# Swapping side chains on a minibinder for bacterial E2/UBC family protein E

The target, E2/UBC family protein E: MEIIDKQFAALQQHFPLARRTPMSNGAVLVEIPEFDLPEGWSIAKGTVIFLLPPGYPSAQPDCFWLEPGPVRLVDGGAPTASNDANPVPGGEPRGTWFSWHLQSWNPNRDNMLTYVNVIAQRLNPAR

The starting minibinder, 79 residues long: NDDDVVPDVDIPEGAYVRFLRMRRHFLRDLAALRRALAENRAAGGTRESRAEVAAARFFYNTARRNAQNALRTLLRALQ

The predicted pose of the binder on its target:
């Protein structure tokens, strides 16, 4: 879709290694390798993974994954509202899934960078 | 004086259209989840059929939340 192309190009300006994979149901898998994590996580960098649902941007993204799993806090504890057994759709289990839900979404204003910023807010502080 | 003219309710077109789209996606993903669950029962819970249930459940939950959010937005526009 033209809007997805425009938004992904903007994402790549900030994350040049970002990639996307269309899915048969109309979703788009987005991966951002080498994503820096703040202190407190078991890894310093990871691949952030999220889905643009069918009907994006009218449909807002939900949840995300972080690779490589299992992702832990530095004390060995599991992150809040996370699970290592929930696969990225269309594949085997990958990384650690995070149950994270947007509080608001404006389809006419918000974009992939908006959602990446929401993910960054979940990841800082480590919990 | 326009005694019998019902004024158009000023609902933003985007909120109503968005809700209808999200409802359509929700119904499609609910049907897909039901199919995946039935196939998983028939297959006896193989790795592949469990993975298909997990994928369908993710999209169903995402679509459900989006429909709920779109409905909330529409209801706020109607107040």
């Amino acid at each position: 879709m033209e809007i997805i192309d425009k938004q992904f190009a903007a994402l790549q300006q900030h994350f040049p290694l970002a990639r996307r994979t269309p899915m048969s149901n109309g979703a788009v898998l987005v991966e951002i390798p080498e994503f820096d994590l703040p202190e407190g996580w078991s890894i310093a960098k990871g691949t952030v993974i999220f889905l643009l649902p069918p009907g994006y941007p009218s449909a807002q993204p939900d949840c995300f994954w972080l690779e490589p799993g299992p992702v832990r806090l530095v004390d060995g504890g599991a992150p809040t509202a996370s699970n290592d057994a929930n696969p990225v759709p269309g594949g085997e289990p990958r990384g650690t899934w995070f149950s994270w839900h947007l509080q608001s979404w404006n389809p006419n204003r918000d974009n992939m960078l908006t959602y990446v910023n929401v993910i960054a807010q979940r990841l800082n502080p480590a919990r | 004086n326009d005694d019998d003219v019902v004024p158009d309710v000023d609902i933003p077109e985007g909120a109503y259209v968005r809700f209808l789209r999200m409802r359509r996606h929700f119904l499609r993903d609910l049907a897909a989840l039901r199919r995946a669950l039935a196939e998983n029962r028939a297959a006896g819970g193989t790795r592949e059929s469990r993975a298909e249930v997990a994928a369908a459940r993710f999209f169903y939950n995402t679509a459900r939340r989006n429909a709920q959010n779109a409905l909330r937005t529409l209801l706020r526009a109607l107040q």

The site on the target combines strand residues, including Met23, Leu51 and Trp65, with loops bearing Pro53, Pro54, Ser58, Gln60, Asp62 and Pro89. The binder meets it with two helices. Every structure and outcome here is a computed prediction, and none comes from a binding measurement.

Each trial makes one or two swaps in the binder and is compared with the running best, initially the starting design.

## Trial 1

Tryptophan goes in place of Met22, and lysine in place of Phe59. On helix 1, Met22 touches the target's Ser58 and Ala59; on helix 2, Phe59 rests against its Met23, Asn25, Ala27, Leu51 and Pro89.

Predicted affinity is far lower, and no reliable binding arrangement emerges. A charge in that mostly nonpolar patch may be costly, but so may the bulky tryptophan. Neither swap is kept.

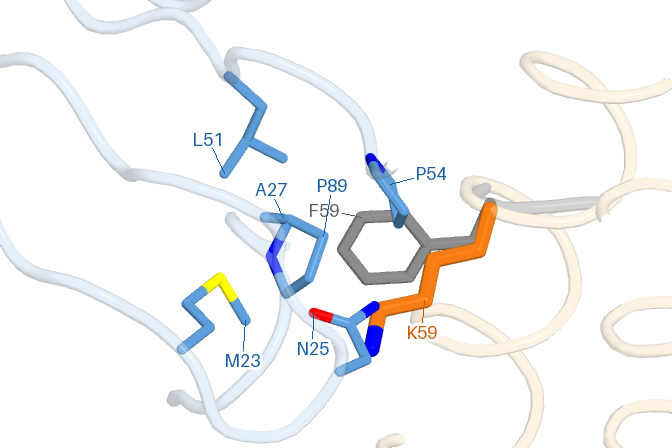
Lysine (orange) in place of Phe59 (gray), with target residues including Met23, Leu51 and Pro89 in blue. Only one of the repeated predictions is pictured each time, with dashes for its possible hydrogen bonds; some don't hold up in repeat predictions, and the text doesn't count them.

## Trial 2

Methionine in place of Phe58 changes a helix 2 residue lying against the target's Leu51, Trp65 and Pro89.

The variant has lower predicted affinity and is dropped. Methionine reaches the same partners, and binder Thr62 gains a hydrogen bond to target Asp62, so the contacts alone do not explain the loss. Perhaps a rigid ring fits better than a flexible chain.

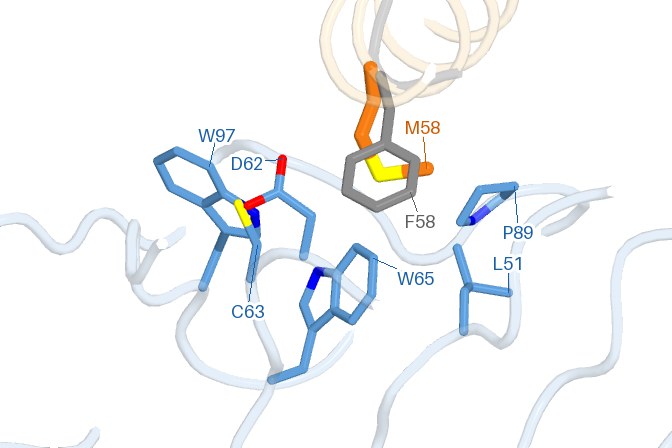
Methionine in place of Phe58, with the target's Leu51, Trp65 and Pro89.

## Trial 3

Tyrosine in place of Phe59 adds a hydroxyl to the ring facing the target's Met23, Ala27 and Leu51.

This small addition sends predicted affinity far lower and leaves the binder's placement uncertain. The patch may offer the hydroxyl neither room nor a hydrogen-bond partner. Phenylalanine stays.

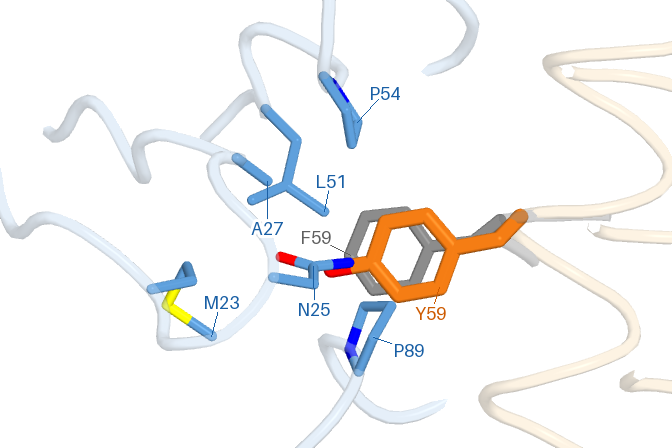
Tyrosine in place of Phe59, with the target's Met23, Ala27 and Leu51.

## Trial 4

On helix 1, isoleucine goes in place of His25, which touches the target's Pro54 and Gly55.

Predicted affinity is higher, making this the running best. Ile25 keeps only the Pro54 contact, while binder Arg28 gains a hydrogen bond to the backbone of target Asn25. A nonpolar side chain plausibly suits the proline ring, and the new bond may also help.

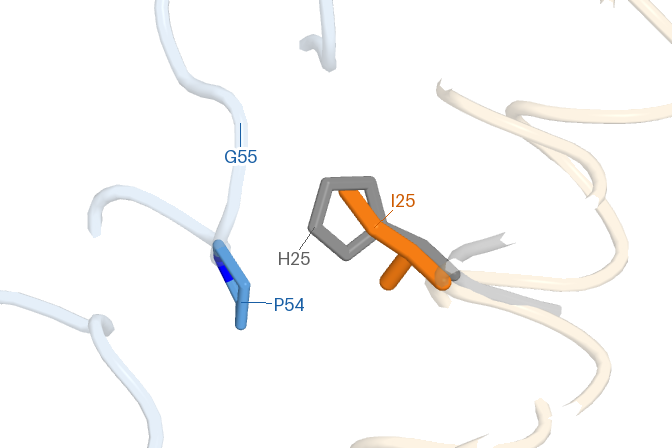
Isoleucine in place of His25, with the target's Pro54 and Gly55.

## Trial 5

This trial puts isoleucine in place of Arg28 and leucine in place of Asn66. Arg28, on helix 1, touches target Pro54 besides making its backbone bond. Asn66, on helix 2, sits against the target's Ala59 and Gln60 and hydrogen-bonds to the latter's backbone.

The pair is rejected, with far lower predicted affinity. Ile28 has no lasting contact, Leu66 touches only target Gln60, and the binder shifts, rearranging its contacts with target Ser58 and Pro107. Neither new side chain can form hydrogen bonds, a likely cost that cannot be apportioned between them.

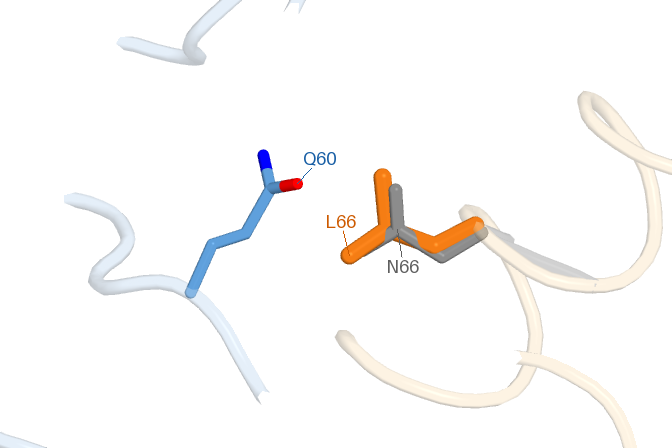
Leucine in place of Asn66, with the target's Gln60.

## Trial 6

Leucine in place of Ile25 comes with glutamate in place of Arg65. Ile25 touches target Pro54, while Arg65, on helix 2, forms a salt bridge with the target's Asp62 and leans on its His101.

Predicted affinity is much lower, and both swaps are discarded. No dependable pose is found. Repulsion between glutamate and target Asp62 is a reasonable suspect, though leucine's different shape may contribute.

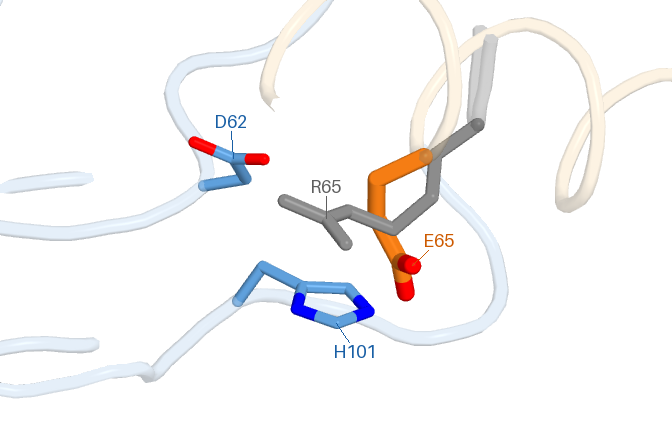
Glutamate in place of Arg65, with the target's Asp62 and His101.

## Trial 7

Aspartate in place of Asn66 changes the amide that bonds to the backbone of target Gln60 into a similarly sized carboxylate.

The result is far lower predicted affinity, with no convincing placement, so asparagine remains. Aspartate's side chain cannot donate a hydrogen bond and brings negative charge toward the loop carrying target Asp62; either could explain the loss.

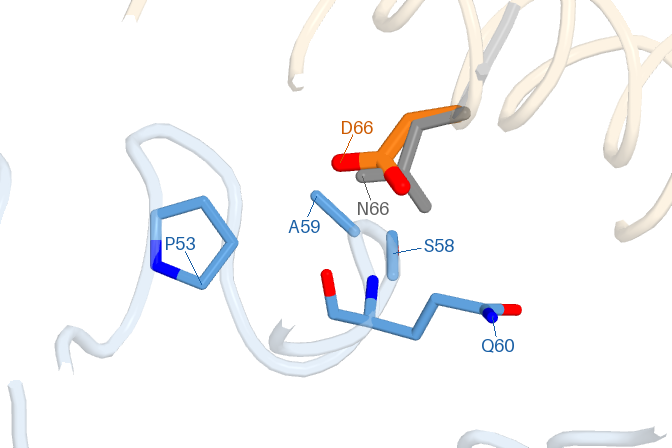
Aspartate in place of Asn66, with the target's Ser58, Ala59 and Gln60.

## Trial 8

Helix 2 receives leucine in place of Phe59 and glutamine in place of Asn69. In the running best, Phe59 touches target Pro54 as well as its original partners, and Asn69 hydrogen-bonds to target Gln60.

Predicted affinity comes out far lower, and neither swap survives. Leu59 only grazes the target's Asn25 and Leu51, as Gln69 does its Gln60 and Gln103. Both lost packing and the lost hydrogen bond could matter.

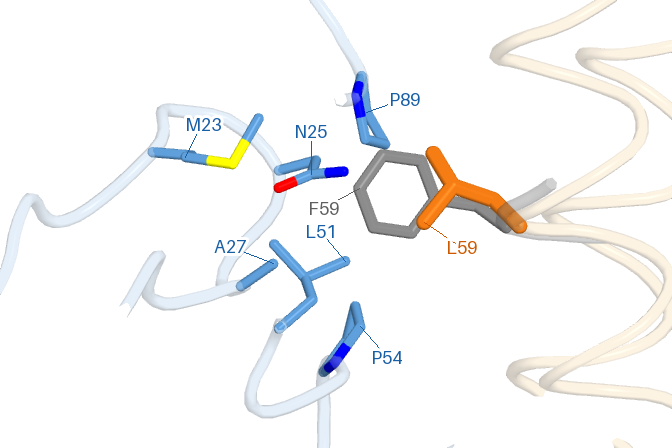
Leucine in place of Phe59, with the target's Asn25, Leu51 and Pro54.

## Trial 9

Threonine goes in place of Ile25, and lysine in place of Thr62 on helix 2. The old residues touch the target's Pro54 and Pro53, respectively.

With predicted affinity far lower, the running best stands. The variant cannot be placed with confidence. Added polarity beside the prolines may be unfavorable, as may lysine's length, but the swaps are not tested separately.

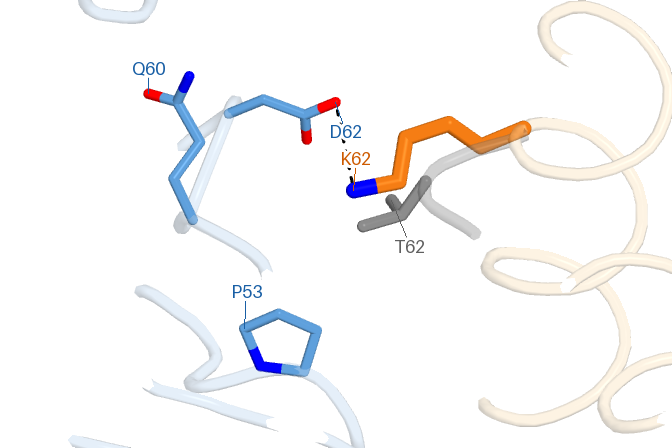
Lysine in place of Thr62, with the target's Pro53, Gln60 and Asp62.

## Trial 10

The swaps are glutamine in place of Asn1, a loop residue without a regular target partner, and lysine in place of Arg18. From helix 1, Arg18 touches the target's Ser58 and Pro107 and bonds to the serine's backbone.

Predicted affinity is lower, so the pair is set aside. Gln1 remains unengaged, and Lys18 loses the bond and only brushes those partners, although binder Thr62 gains contact with target Asp62. Losing arginine's reach and hydrogen bonding seems the likelier cause, but is not isolated.

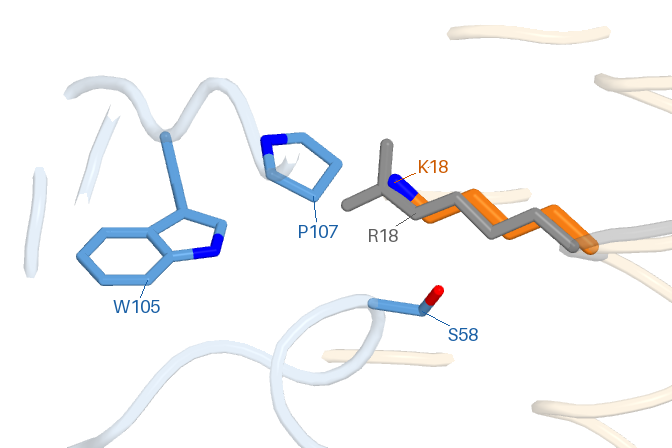
Lysine in place of Arg18, with the target's Ser58, Trp105 and Pro107.

## Trial 11

Arginine in place of Asn66 puts a long, positive side chain where the amide meets the target's Ala59 and Gln60.

The swap gives far lower predicted affinity and no trustworthy pose, and is abandoned. Arginine can donate hydrogen bonds but may be too large here. Taken with leucine and aspartate, it suggests a need for a compact, neutral, polar side chain.

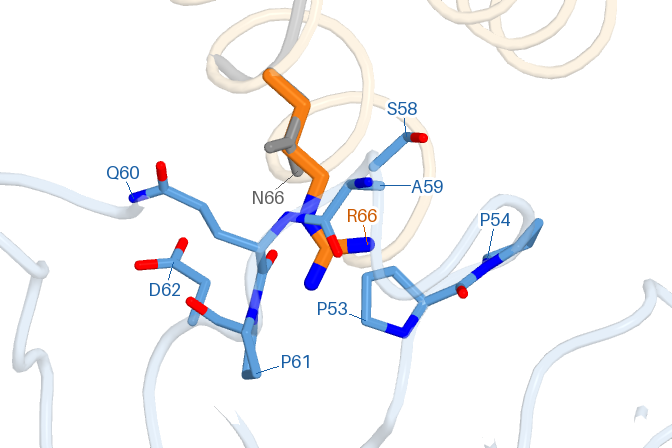
Arginine in place of Asn66, with the target's Ala59, Gln60 and Asp62.

## Trial 12

Leucine in place of Phe59 is now tried alone, removing the ring that contacts the target's Met23, Leu51 and their neighbors.

Predicted affinity is again far lower, and Phe59 is retained. Leucine keeps only the contact with target Pro89. This swap is thus damaging even without the one at position 69, probably because leucine cannot cover the patch as the ring does.

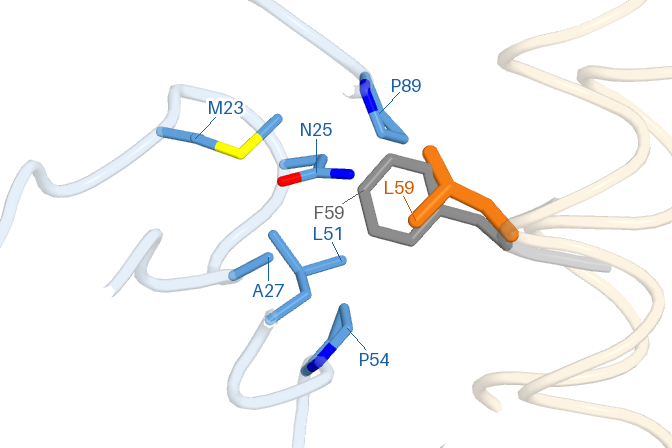
Leucine in place of Phe59, with the target's Met23, Leu51 and Pro89.

## Trial 13

Phenylalanine in place of Arg18 is paired with histidine in place of Phe59. The old residues supply the backbone bond to target Ser58 and the broad contact around target Leu51.

Far lower predicted affinity rules the pair out, and its pose is unresolved. Phenylalanine cannot reproduce arginine's bond, and histidine is smaller and more polar than the ring it replaces, so either may be responsible.

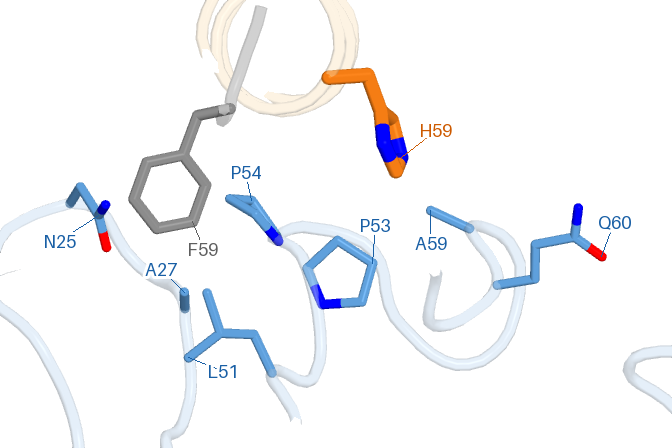
Histidine in place of Phe59, with the target's Asn25, Leu51 and Pro54.

## Trial 14

Valine in place of Ile25 trims one carbon from the side chain resting on target Pro54.

Predicted affinity is much lower, so isoleucine stays. Valine scarcely reaches the proline, suggesting that nonpolar character helps here only with enough length.

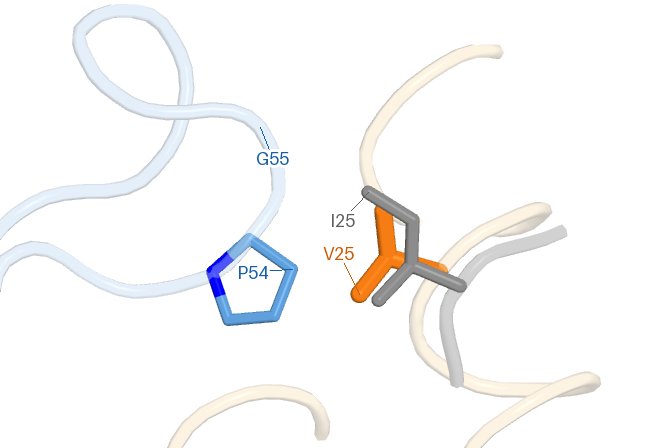
Valine in place of Ile25, with the target's Pro54 and Gly55.

## Trial 15

On helix 2, arginine goes in place of Ala54 and valine in place of Thr62. Ala54 has no persistent target contact in the running best, while Thr62 touches target Pro53.

Together they give higher predicted affinity and form the new running best. Arg54 just skims target Pro87, and Val62 sits against the target's Pro53 and Asp62. Exchanging threonine's hydroxyl for a methyl may improve packing, but neither swap can be credited alone.

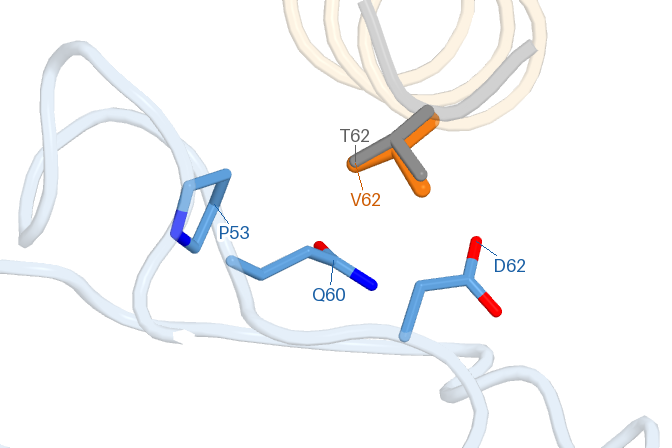
Valine in place of Thr62, with the target's Pro53, Gln60 and Asp62.

## Trial 16

Glutamate in place of Arg28 reverses the charge of a residue that touches target Pro54 and bonds to the backbone of target Asn25.

Predicted affinity is lower, and the swap is not adopted. Glu28 finds no stable partner, and the binder sits differently. Like isoleucine earlier, glutamate is shorter and lacks a side-chain hydrogen-bond donor, which probably costs the backbone link.

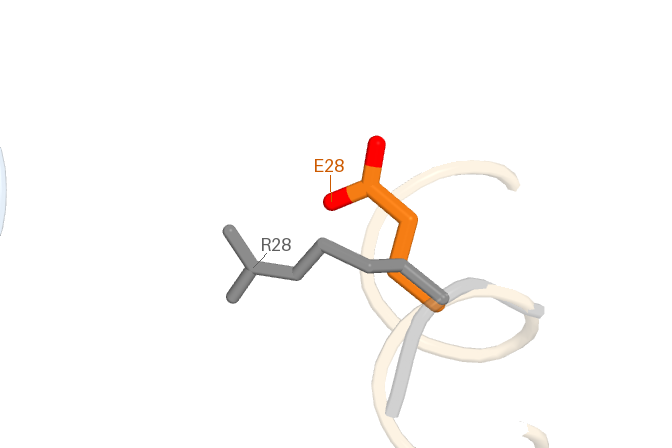
Glutamate in place of the binder's Arg28.

## The resulting design

The best design overall: NDDDVVPDVDIPEGAYVRFLRMRRIFLRDLAALRRALAENRAAGGTRESRAEVRAARFFYNVARRNAQNALRTLLRALQ

It carries isoleucine in place of His25, arginine in place of Ala54 and valine in place of Thr62. Its predicted affinity is far higher than the starting design's, and its interface is modelled with confidence.

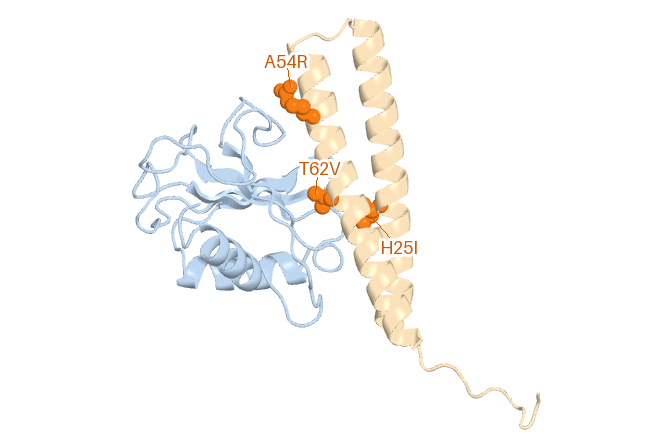
The whole final complex, with the target pale blue, the binder pale orange and the side chains that differ from the start as orange spheres.

## What this target wants

The predictions favor a nonpolar center built on binder Phe58, against the target's Leu51 and Trp65, and Phe59, across its Met23, Ala27 and Leu51. Isoleucine at binder position 25 suits target Pro54. Valine at 62, beside target Pro53, is favored in combination with arginine at 54.

Around that center, they favor keeping the binder's hydrogen-bond donors: Arg18, Arg28 and Asn66 for the target backbone at Ser58, Asn25 and Gln60, respectively, and Arg65 for the salt bridge to target Asp62. The evidence for Arg18 and Arg65 comes only from paired swaps.

On the binder, the predictions argue against methionine at 58, smaller or more polar side chains at 59, shortening Ile25, either charge at 66, and negative charge at 28 or, less certainly, 65.